Designing a minibinder against a Cenarchaeum integrase

The target is an integrase from an unclassified Cenarchaeum, possibly a single domain of it: MKLQRDDMVRAGDDTPLELFSQGIRSEWTRDKYTRTLRQVTCEFFEEWLTGTFEERVVQLVRCGRDKPDWTRDLLISLSRKLRERTELDVNDKDYLNPASFANYFKPIKKLFDMNDIHISWKRIYATSVVQKVNINK

The starting design is a 77-residue minibinder: SLEEELFVLQEEAIKIMKERGLSLDEIDEVVNYFEDVEESGLSSERLRELIALLEGYAAEDGAYAPLVEGLREILAQ

The predicted pose of the binder on its target:
């Protein structure tokens, strides 16, 4: 078999969301990551992105490509806000289980990886307490 | 490869859980454990956590037992 010239993929043949989906083998995981990515783009970043889910995904990818440092700072800001929720009382309605923290970022990382966006995830993940400290009363 | 064996076990787990009528949240939780194993490069710690979770399922339903056995085989390597 030889790779023919007409076999060459072209820039823009796949949308950012299509590339994201191609990077996930499991149908269940693909649906799970898509649900989470929708929450990130439409709820968490409501004031930062506009339009439909797919349009918001395109904008997020464009930001990561054109202004990677700013985009990293946005993700660090999200990380910090989510981390604050993990430090609430477990009975608080806004409490976020620390084990669930990474689940918000896995879809974003997959989106960026499949769209060739390279930012440092170390600072995005590194904010925080390694273990939750129980304070007895 | 061990990564391929893990994927096969993940798909089998999802199939069983769907057949047993588990909720979206329950299946998502189990899948999160599989993803953590994969992202850690099949670390023993993540594998043991997933095995412990599925042992709980297998104690109530024998259909899950082959999953536990398959994961223990991966852990042994």
């Amino acid at each position: 078999m030889k790779l023919q010239r007409d076999d060459m993929v072209r820039a823009g043949d796949d949308t950012p969301l299509e590339l994201f989906s191609q990077g996930i083998r499991s149908e269940w995981t693909r649906d799970k990551y898509t649900r989470t990515l929708r929450q990130v783009t439409c709820e968490f970043f409501e004031e930062w992105l506009t339009g439909t889910f797919e349009e918001r995904v395109v904008q997020l990818v464009r930001c990561g490509r054109d202004k990677p440092d700013w985009t990293r700072d946005l993700l660090i800001s999200l990380s910090r806000k989510l981390r604050e929720r993990t430090e609430l009382d477990v009975n608080d309605k806004d409490y976020l289980n620390p084990a669930s923290f990474a689940n918000y970022f896995k879809p974003i990382k997959k989106l960026f990886d499949m769209n060739d966006i390279h930012i440092s995830w170390k600072r995005i993940y590194a904010t925080s307490v390694v273990q939750k400290v129980n304070i007895n009363k | 490869s061990l990564e391929e064996e893990l994927f096969v076990l993940q798909e089998e787990a999802i199939k069983i859980m769907k057949e047993r009528g588990l909720s979206l949240d329950e299946i998502d939780e189990v899948v999160n454990y599989f993803e953590d194993v994969e992202e850690s490069g099949l670390s023993s710690e993540r594998l043991r956590e997933l095995i412990a979770l599925l042992e709980g399922y297998a104690a109530e339903d024998g259909a899950y037992a082959p999953l536990v056995e398959g994961l223990r085989e991966i852990l042994a390597q």

All structures and outcomes here are computed predictions, and none has been tested by experiment.

1. E4L gives a poorer predicted binder than the starting design. E4, on the binder's first helix, forms a salt bridge with R25 in a loop of the target. Leucine has no charge to offer the arginine, and the variant cannot be placed on the target with confidence. The missing charge pair is the likely cause. The starting sequence remains the working design.

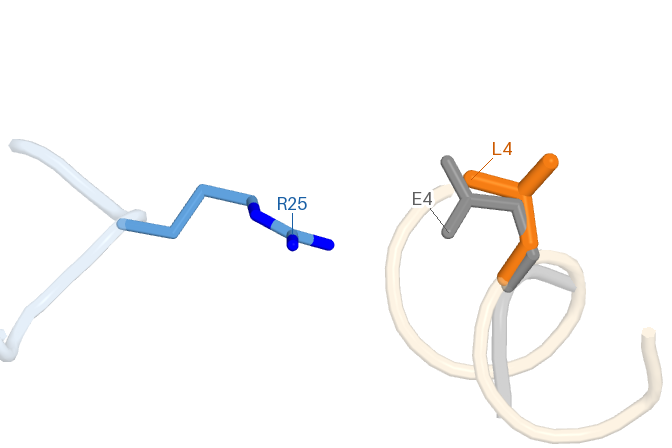
E4L beside target R25, with the old side chain in gray, the new one in orange and the target's residues in blue. Dashes in these pictures mark polar contacts in a single prediction; some don't hold up in repeat predictions, and the text doesn't count them.

2. With I27Y/E35R/D36V, all on the second helix, the design is a much poorer predicted binder. Binder I27 rests against target W28. Binder E35 pairs with the target's K32 and K106 and both touches and hydrogen-bonds to its Y33, while binder D36 also pairs with K106. The variant has no dependable binding position. Removing two acids and bringing an arginine up to the target's lysines plausibly turns attraction into repulsion, though the bulkier tyrosine may contribute too.

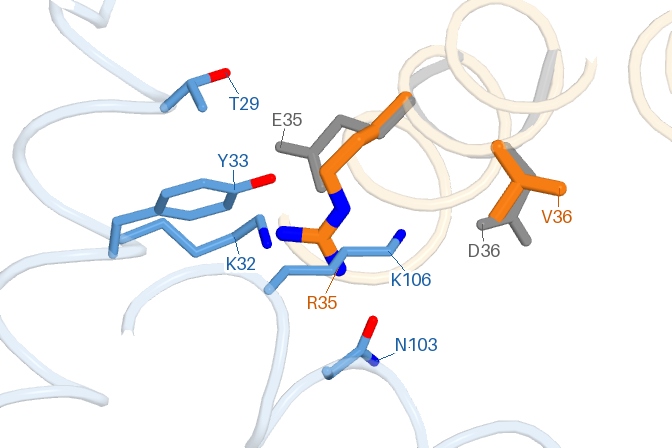
E35R/D36V laid onto the earlier design's pose, with target T29, K32, Y33, N103 and K106.

3. R46K makes a better predicted binder and is carried into the working design. Position 46 lies on the binder's third helix, and neither arginine nor lysine has a lasting contact with the target there. The positive charge is preserved while the side chain's shape changes. The contacts do not explain the gain.

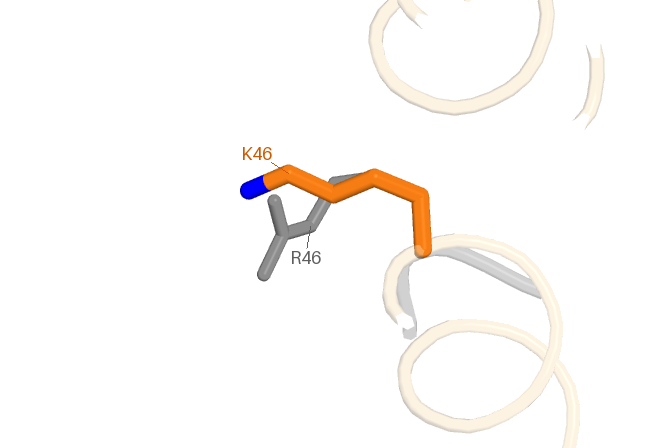
R46K, with no target residue close enough to be drawn.

4. E26Q yields a much poorer predicted binder and is dropped. Neither the acid nor the amide at this second-helix position engages the target steadily, but contacts elsewhere disappear. Binder L24 and D28 lose their hold on target R35, and binder V31 no longer touches target K32. The effect appears indirect, perhaps a shift in how the helix sits.

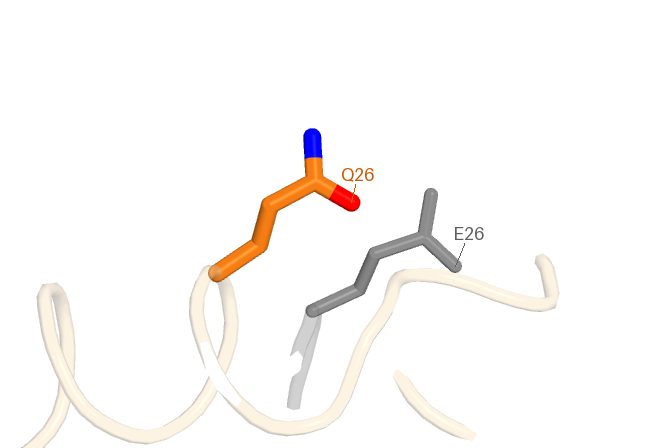
E26Q, with no target residue within drawing range.

5. The design carrying E4Y/D28F/N32Q/D36E is a far poorer predicted binder. Binder D28 normally hydrogen-bonds to target W28, lies against target K32 and forms a salt bridge with target R35. Phenylalanine can supply neither polar interaction, and tyrosine cannot replace the charge that binder E4 presents to target R25. The other edits lengthen binder N32 and D36, the partners of target K32 and K106. No reliable complex emerges. The lost acids are reasonable suspects, but the four effects cannot be separated.

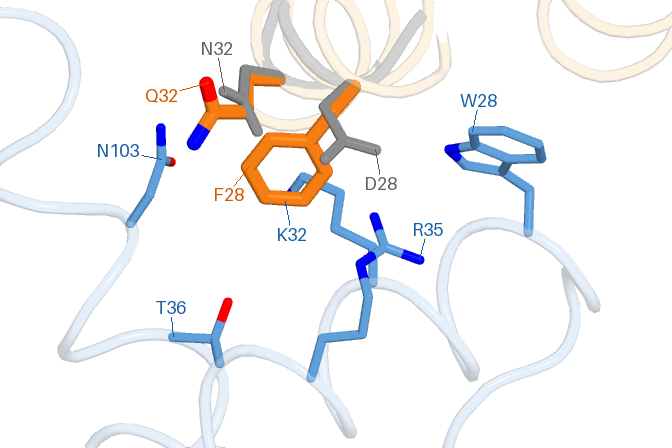
D28F/N32Q laid onto the earlier design's pose, with target W28, K32, R35, T36 and N103.

6. K46E is a poorer predicted binder, so lysine stays. Glutamate, like lysine, makes no regular contact with the target from this third-helix site, although binder V31 loses touch with target K32. Of the three residues tried here, lysine fares best and reversing its charge is unfavorable, for reasons that direct contacts do not reveal.

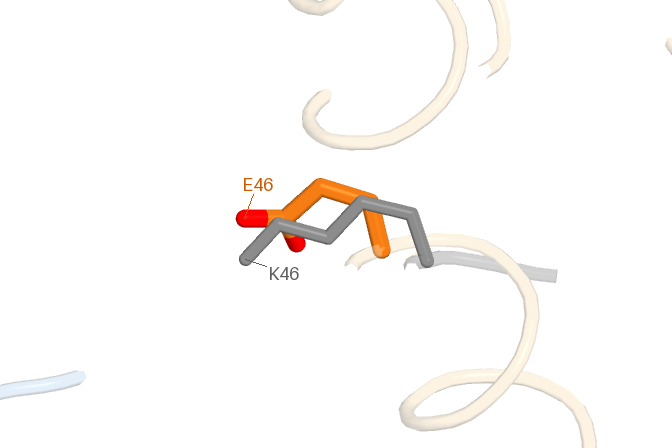
K46E, with no target residue near enough to show.

7. Combining F7Y/E11R/N32S/E35L produces a much poorer predicted binder. On the first helix, F7 lies against target R25 and S26, and E11 hydrogen-bonds to that serine. On the second, N32 hydrogen-bonds to target K32, and E35 links target K32, Y33 and K106. The variant's placement is uncertain. Trading one acid for arginine and another for leucine probably suits this positively charged surface badly, but no single edit can be blamed.

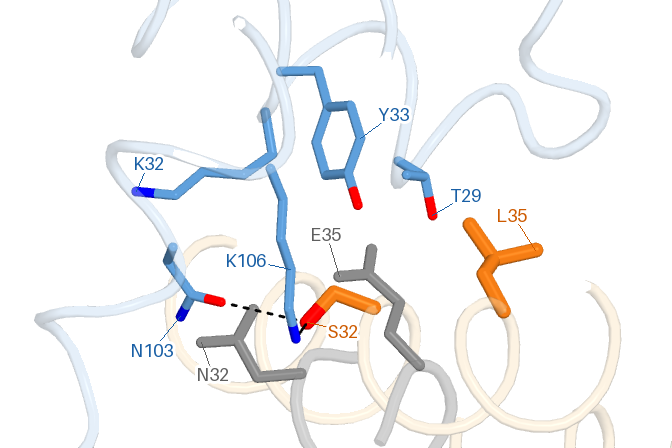
E35L/N32S beside target T29, K32, Y33, N103 and K106.

8. V31P leaves the design a far poorer predicted binder. Binder V31 sits within the second helix, touching the ring of target W28 and the side chain of target K32. Proline lacks the backbone NH needed for helical hydrogen bonding and tends to kink a helix. Distortion of the segment that carries much of the interface would explain why no convincing docked position is found.

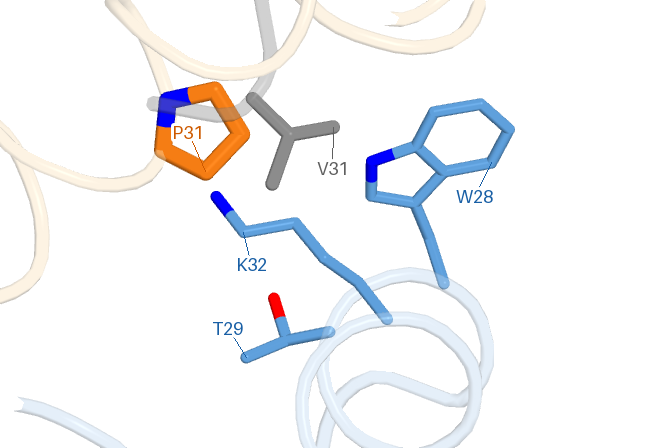
V31P beside target W28, T29 and K32.

9. F7H, too, makes a much poorer predicted binder. Binder F7 lays a broad nonpolar ring against R25 and S26 in the target's loop. Histidine is also aromatic, but it is smaller and more polar, and with it the binder has no well-defined seat on the target. Since the edit is made alone, it suggests that the size and hydrophobicity of this ring matter.

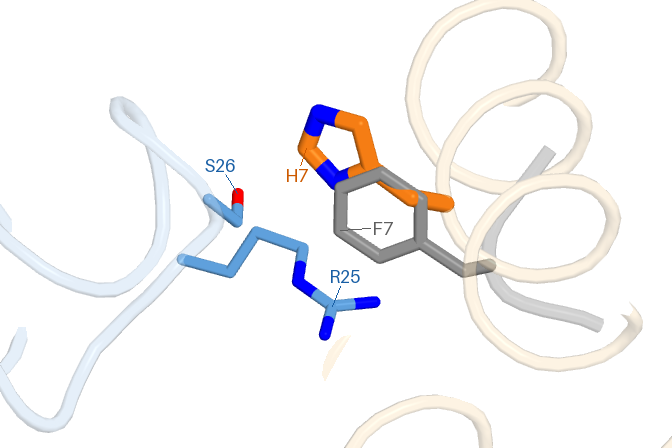
F7H beside target R25 and S26.

10. With E4G/F7H/K18E/E39N, the result is a far poorer predicted binder, whose position on the target is unresolved. Glycine removes the salt bridge to target R25 and tends to weaken helices. The edits also replace binder K18, which leans on target W28, and shorten binder E39, which lies along target K106. F7H causes a large setback by itself, so little can be learned about its companions.

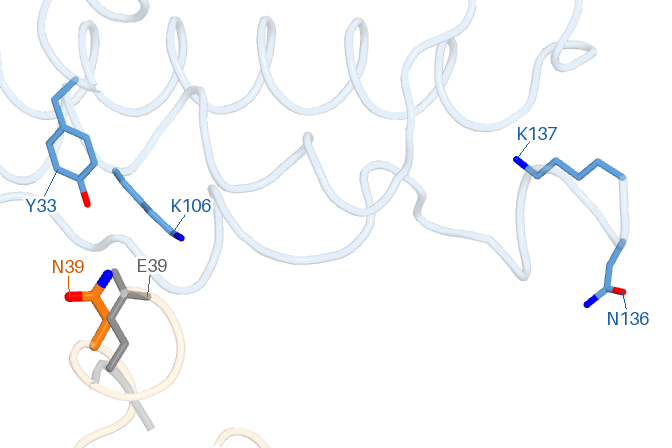
E39N beside target Y33, K106, N136 and K137.

11. L24I/N32S/E39M/E49A is a better predicted binder and becomes the working design. Binder I24 keeps the leucine's contact with target W28, though not the one with target R35. Binder S32 retains the hydrogen bond to target K32 and adds one to target N103, plus a backbone hydrogen bond with target K106. Binder M39 lies against K106 as glutamate did, a good match for the nonpolar stem of a lysine. Position 49, on the third helix, stays clear of the target. The serine's new bonds may help, but the gain belongs to the whole set. N32S also appears in design 7, showing that an unfavorable combination can contain an acceptable edit.

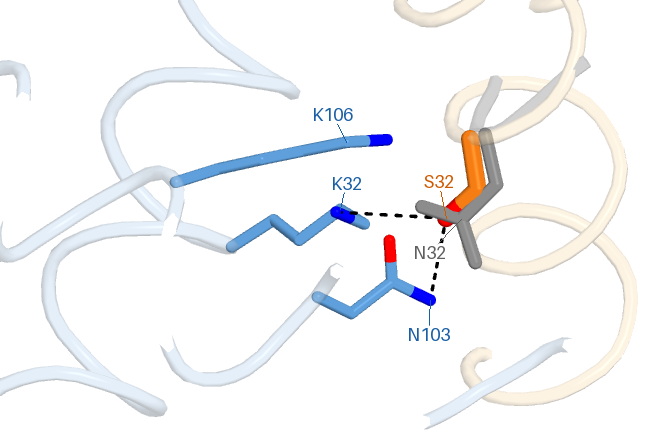
N32S beside target K32, N103 and K106.

12. F7Y/I24L/I27S/V31A gives a much poorer predicted binder that cannot be docked reliably. Binder I24, I27 and V31 all touch target W28. Leucine at 24 is only a return to the starting residue, but serine and alanine strip away nonpolar bulk around the tryptophan, a likely cost. Tyrosine also adds a hydroxyl where binder F7 meets target R25 and S26, and its share of the effect is unknown.

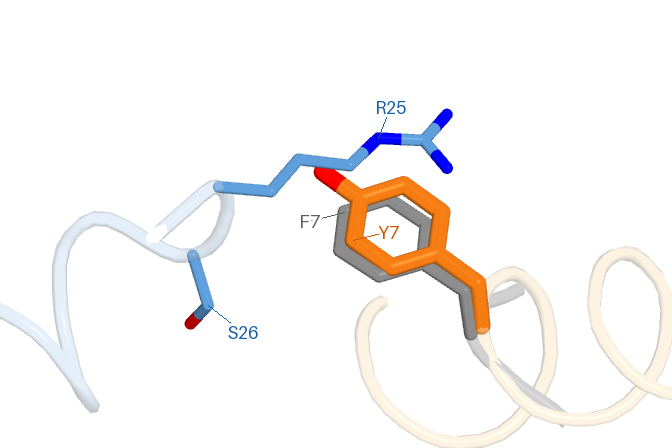
F7Y laid onto the earlier design's pose, with target R25 and S26.

13. Introducing Q10R/K18T/S32I results in a far poorer predicted binder, with no trustworthy bound arrangement. Binder Q10 hydrogen-bonds to target T29, and arginine brings extra length and positive charge to that spot. Threonine has less reach than the lysine that touches target W28. Isoleucine lacks the hydroxyl that binder S32 offers near target K32 and N103. Any of these mismatches could contribute.

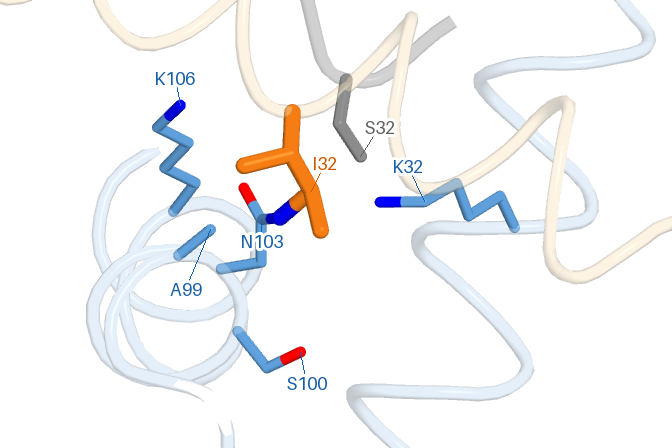
S32I beside target K32, A99, S100, N103 and K106.

14. The design with V37A/E38V/S44A is a better predicted binder, and all three edits join the working design. Positions 37 and 38 are on the second helix and 44 is on the third, and none holds a contact with the target before or after. Binder S32 even gives up its backbone hydrogen bond with target K106. Alanine favors helices, so the binder's own fold may benefit, but the contacts do not account for the improvement.

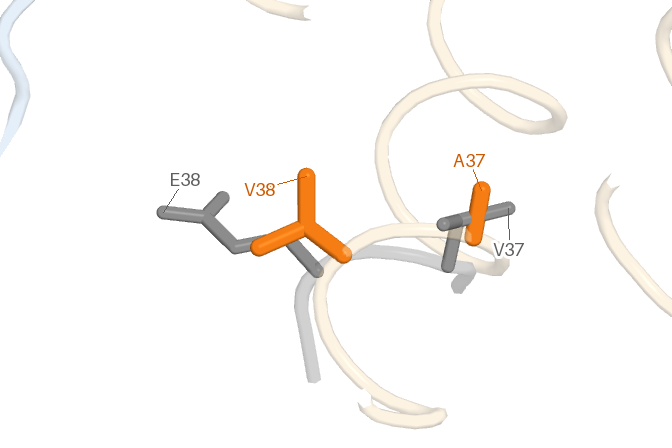
V37A/E38V, with no target residue close enough to be drawn.

15. F7L/I14L/S32Q/M39F makes a much poorer predicted binder. Leucine removes the binder's ring from target R25 and S26, and I14L reshapes a contact with target W28. Glutamine is considerably longer than the serine bonded to target K32, and phenylalanine is stiffer than the methionine beside target K106. The complex is too uncertain for new contacts to be read. Even edits that preserve polar or nonpolar character can evidently add up to a poor fit.

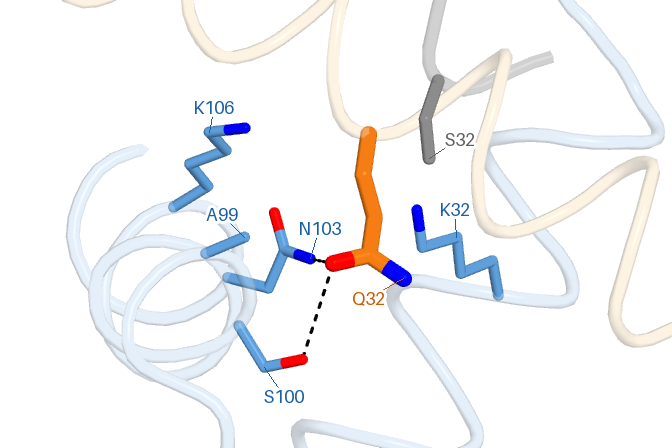
S32Q beside target K32, A99, S100, N103 and K106.

16. With L6I/I14E/V31A, the design is again a far poorer predicted binder and finds no clear position on the target. Binder L6, on the first helix, has no persistent target contact, whereas I14 and V31 meet target W28 from different helices. Putting a charge at one and shrinking the other probably spoils the nonpolar surroundings of the ring. As in design 12, V31A is not tested alone.

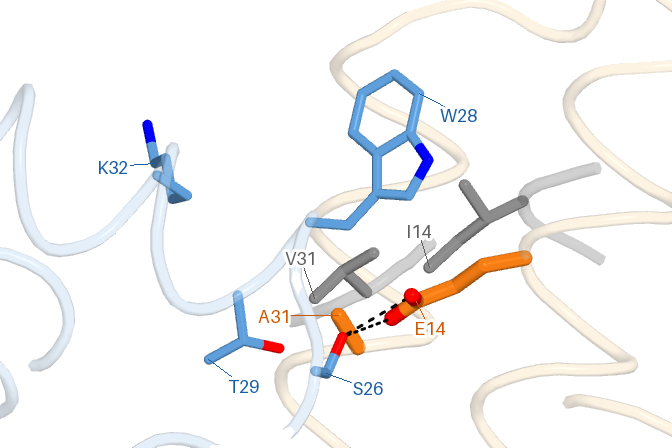
I14E/V31A beside target S26, W28, T29 and K32.

17. I24K is a much poorer predicted binder. The lysine still touches target W28 and also reaches target R35, which brings two positive charges close together. Further along the helix, binder S32 loses its hydrogen bond to target K32. Leucine at 24 also touches that arginine and is tolerated, so repulsion is a likelier explanation than proximity alone.

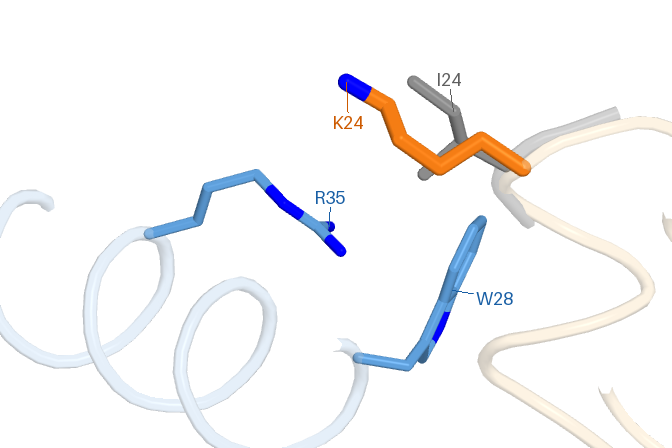
I24K beside target W28 and R35.

18. E12R gives a predicted binder about as good as the working design, and is not adopted. Position 12 is on the first helix, next to the interface residue E11, but neither glutamate nor arginine engages the target from here. In contrast to design 17, the added positive charge has no close target partner, which may be why it is tolerated.

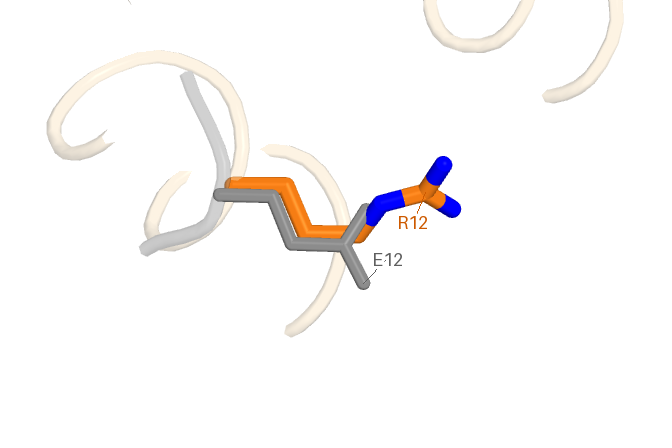
E12R, with no target residue within drawing range.

19. E26Q, now made in the current working design, leaves predicted binding essentially unchanged and is not kept. Binder position 26 again has no steady contact with the target. The same edit is strongly unfavorable in design 4, before the edits of designs 11 and 14, so its effect seems to depend on the surrounding sequence.

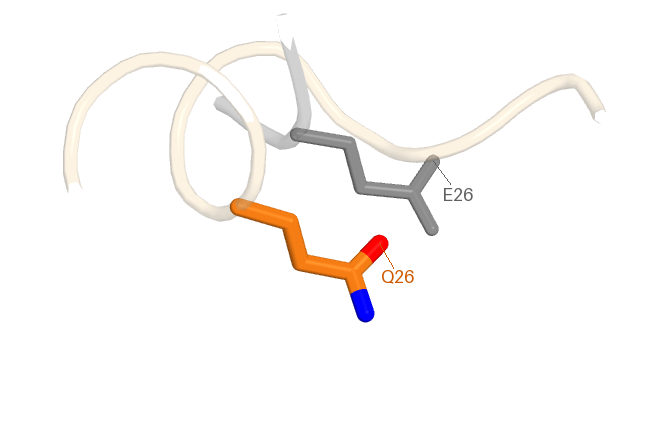
E26Q, with no target residue near enough to show.

The best overall is design 14, which carries L24I/N32S/V37A/E38V/E39M/S44A/R46K/E49A. It is a far better predicted binder than the starting design, and its interface is modelled with confidence.

Its sequence is: SLEEELFVLQEEAIKIMKERGLSIDEIDEVVSYFEDAVMSGLSAEKLRALIALLEGYAAEDGAYAPLVEGLREILAQ

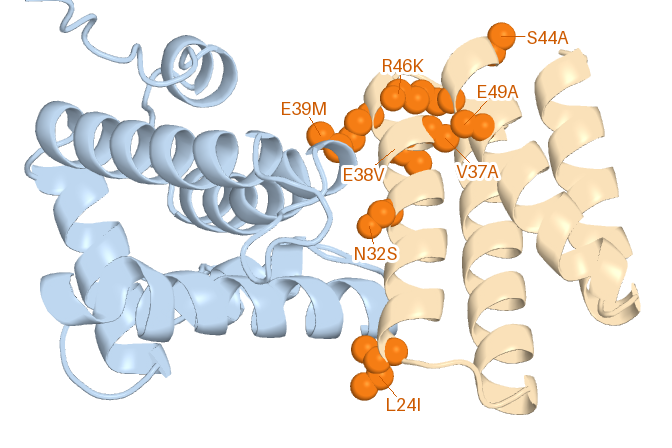
The whole final complex, with the target in pale blue, the binder in pale orange and the side chains that differ from the start as orange spheres.

The predictions favor a binder whose first two helices surround target W28 with nonpolar surface and meet the nearby positive charges with acids. Binder I14, I24, I27, V31 and the stem of K18 contact the tryptophan. Binder E4 pairs with target R25, D28 with target R35, E35 with target K32 and K106, and D36 with target K106. Binder D28 and E35 also hydrogen-bond to target W28 and Y33, respectively. Among these acids, only E4 is tested alone.

Around this core, the favored design has phenylalanine at 7 against the target's loop, with Q10 and E11 hydrogen-bonding to target T29 and S26. A small polar serine at 32 bonds to target K32, and a flexible methionine at 39 lies along target K106. Away from the interface, the predictions prefer lysine at 46 and the V37A/E38V/S44A combination, for reasons the contacts leave open.

The predictions argue against positive charge near target R35, proline within the second helix, histidine at 7 and leucine in place of the acid at 4. With less certainty, because the edits come in groups, they also disfavor removing the other salt-bridging acids, enlarging position 32, and placing smaller or charged residues at the nonpolar positions around target W28.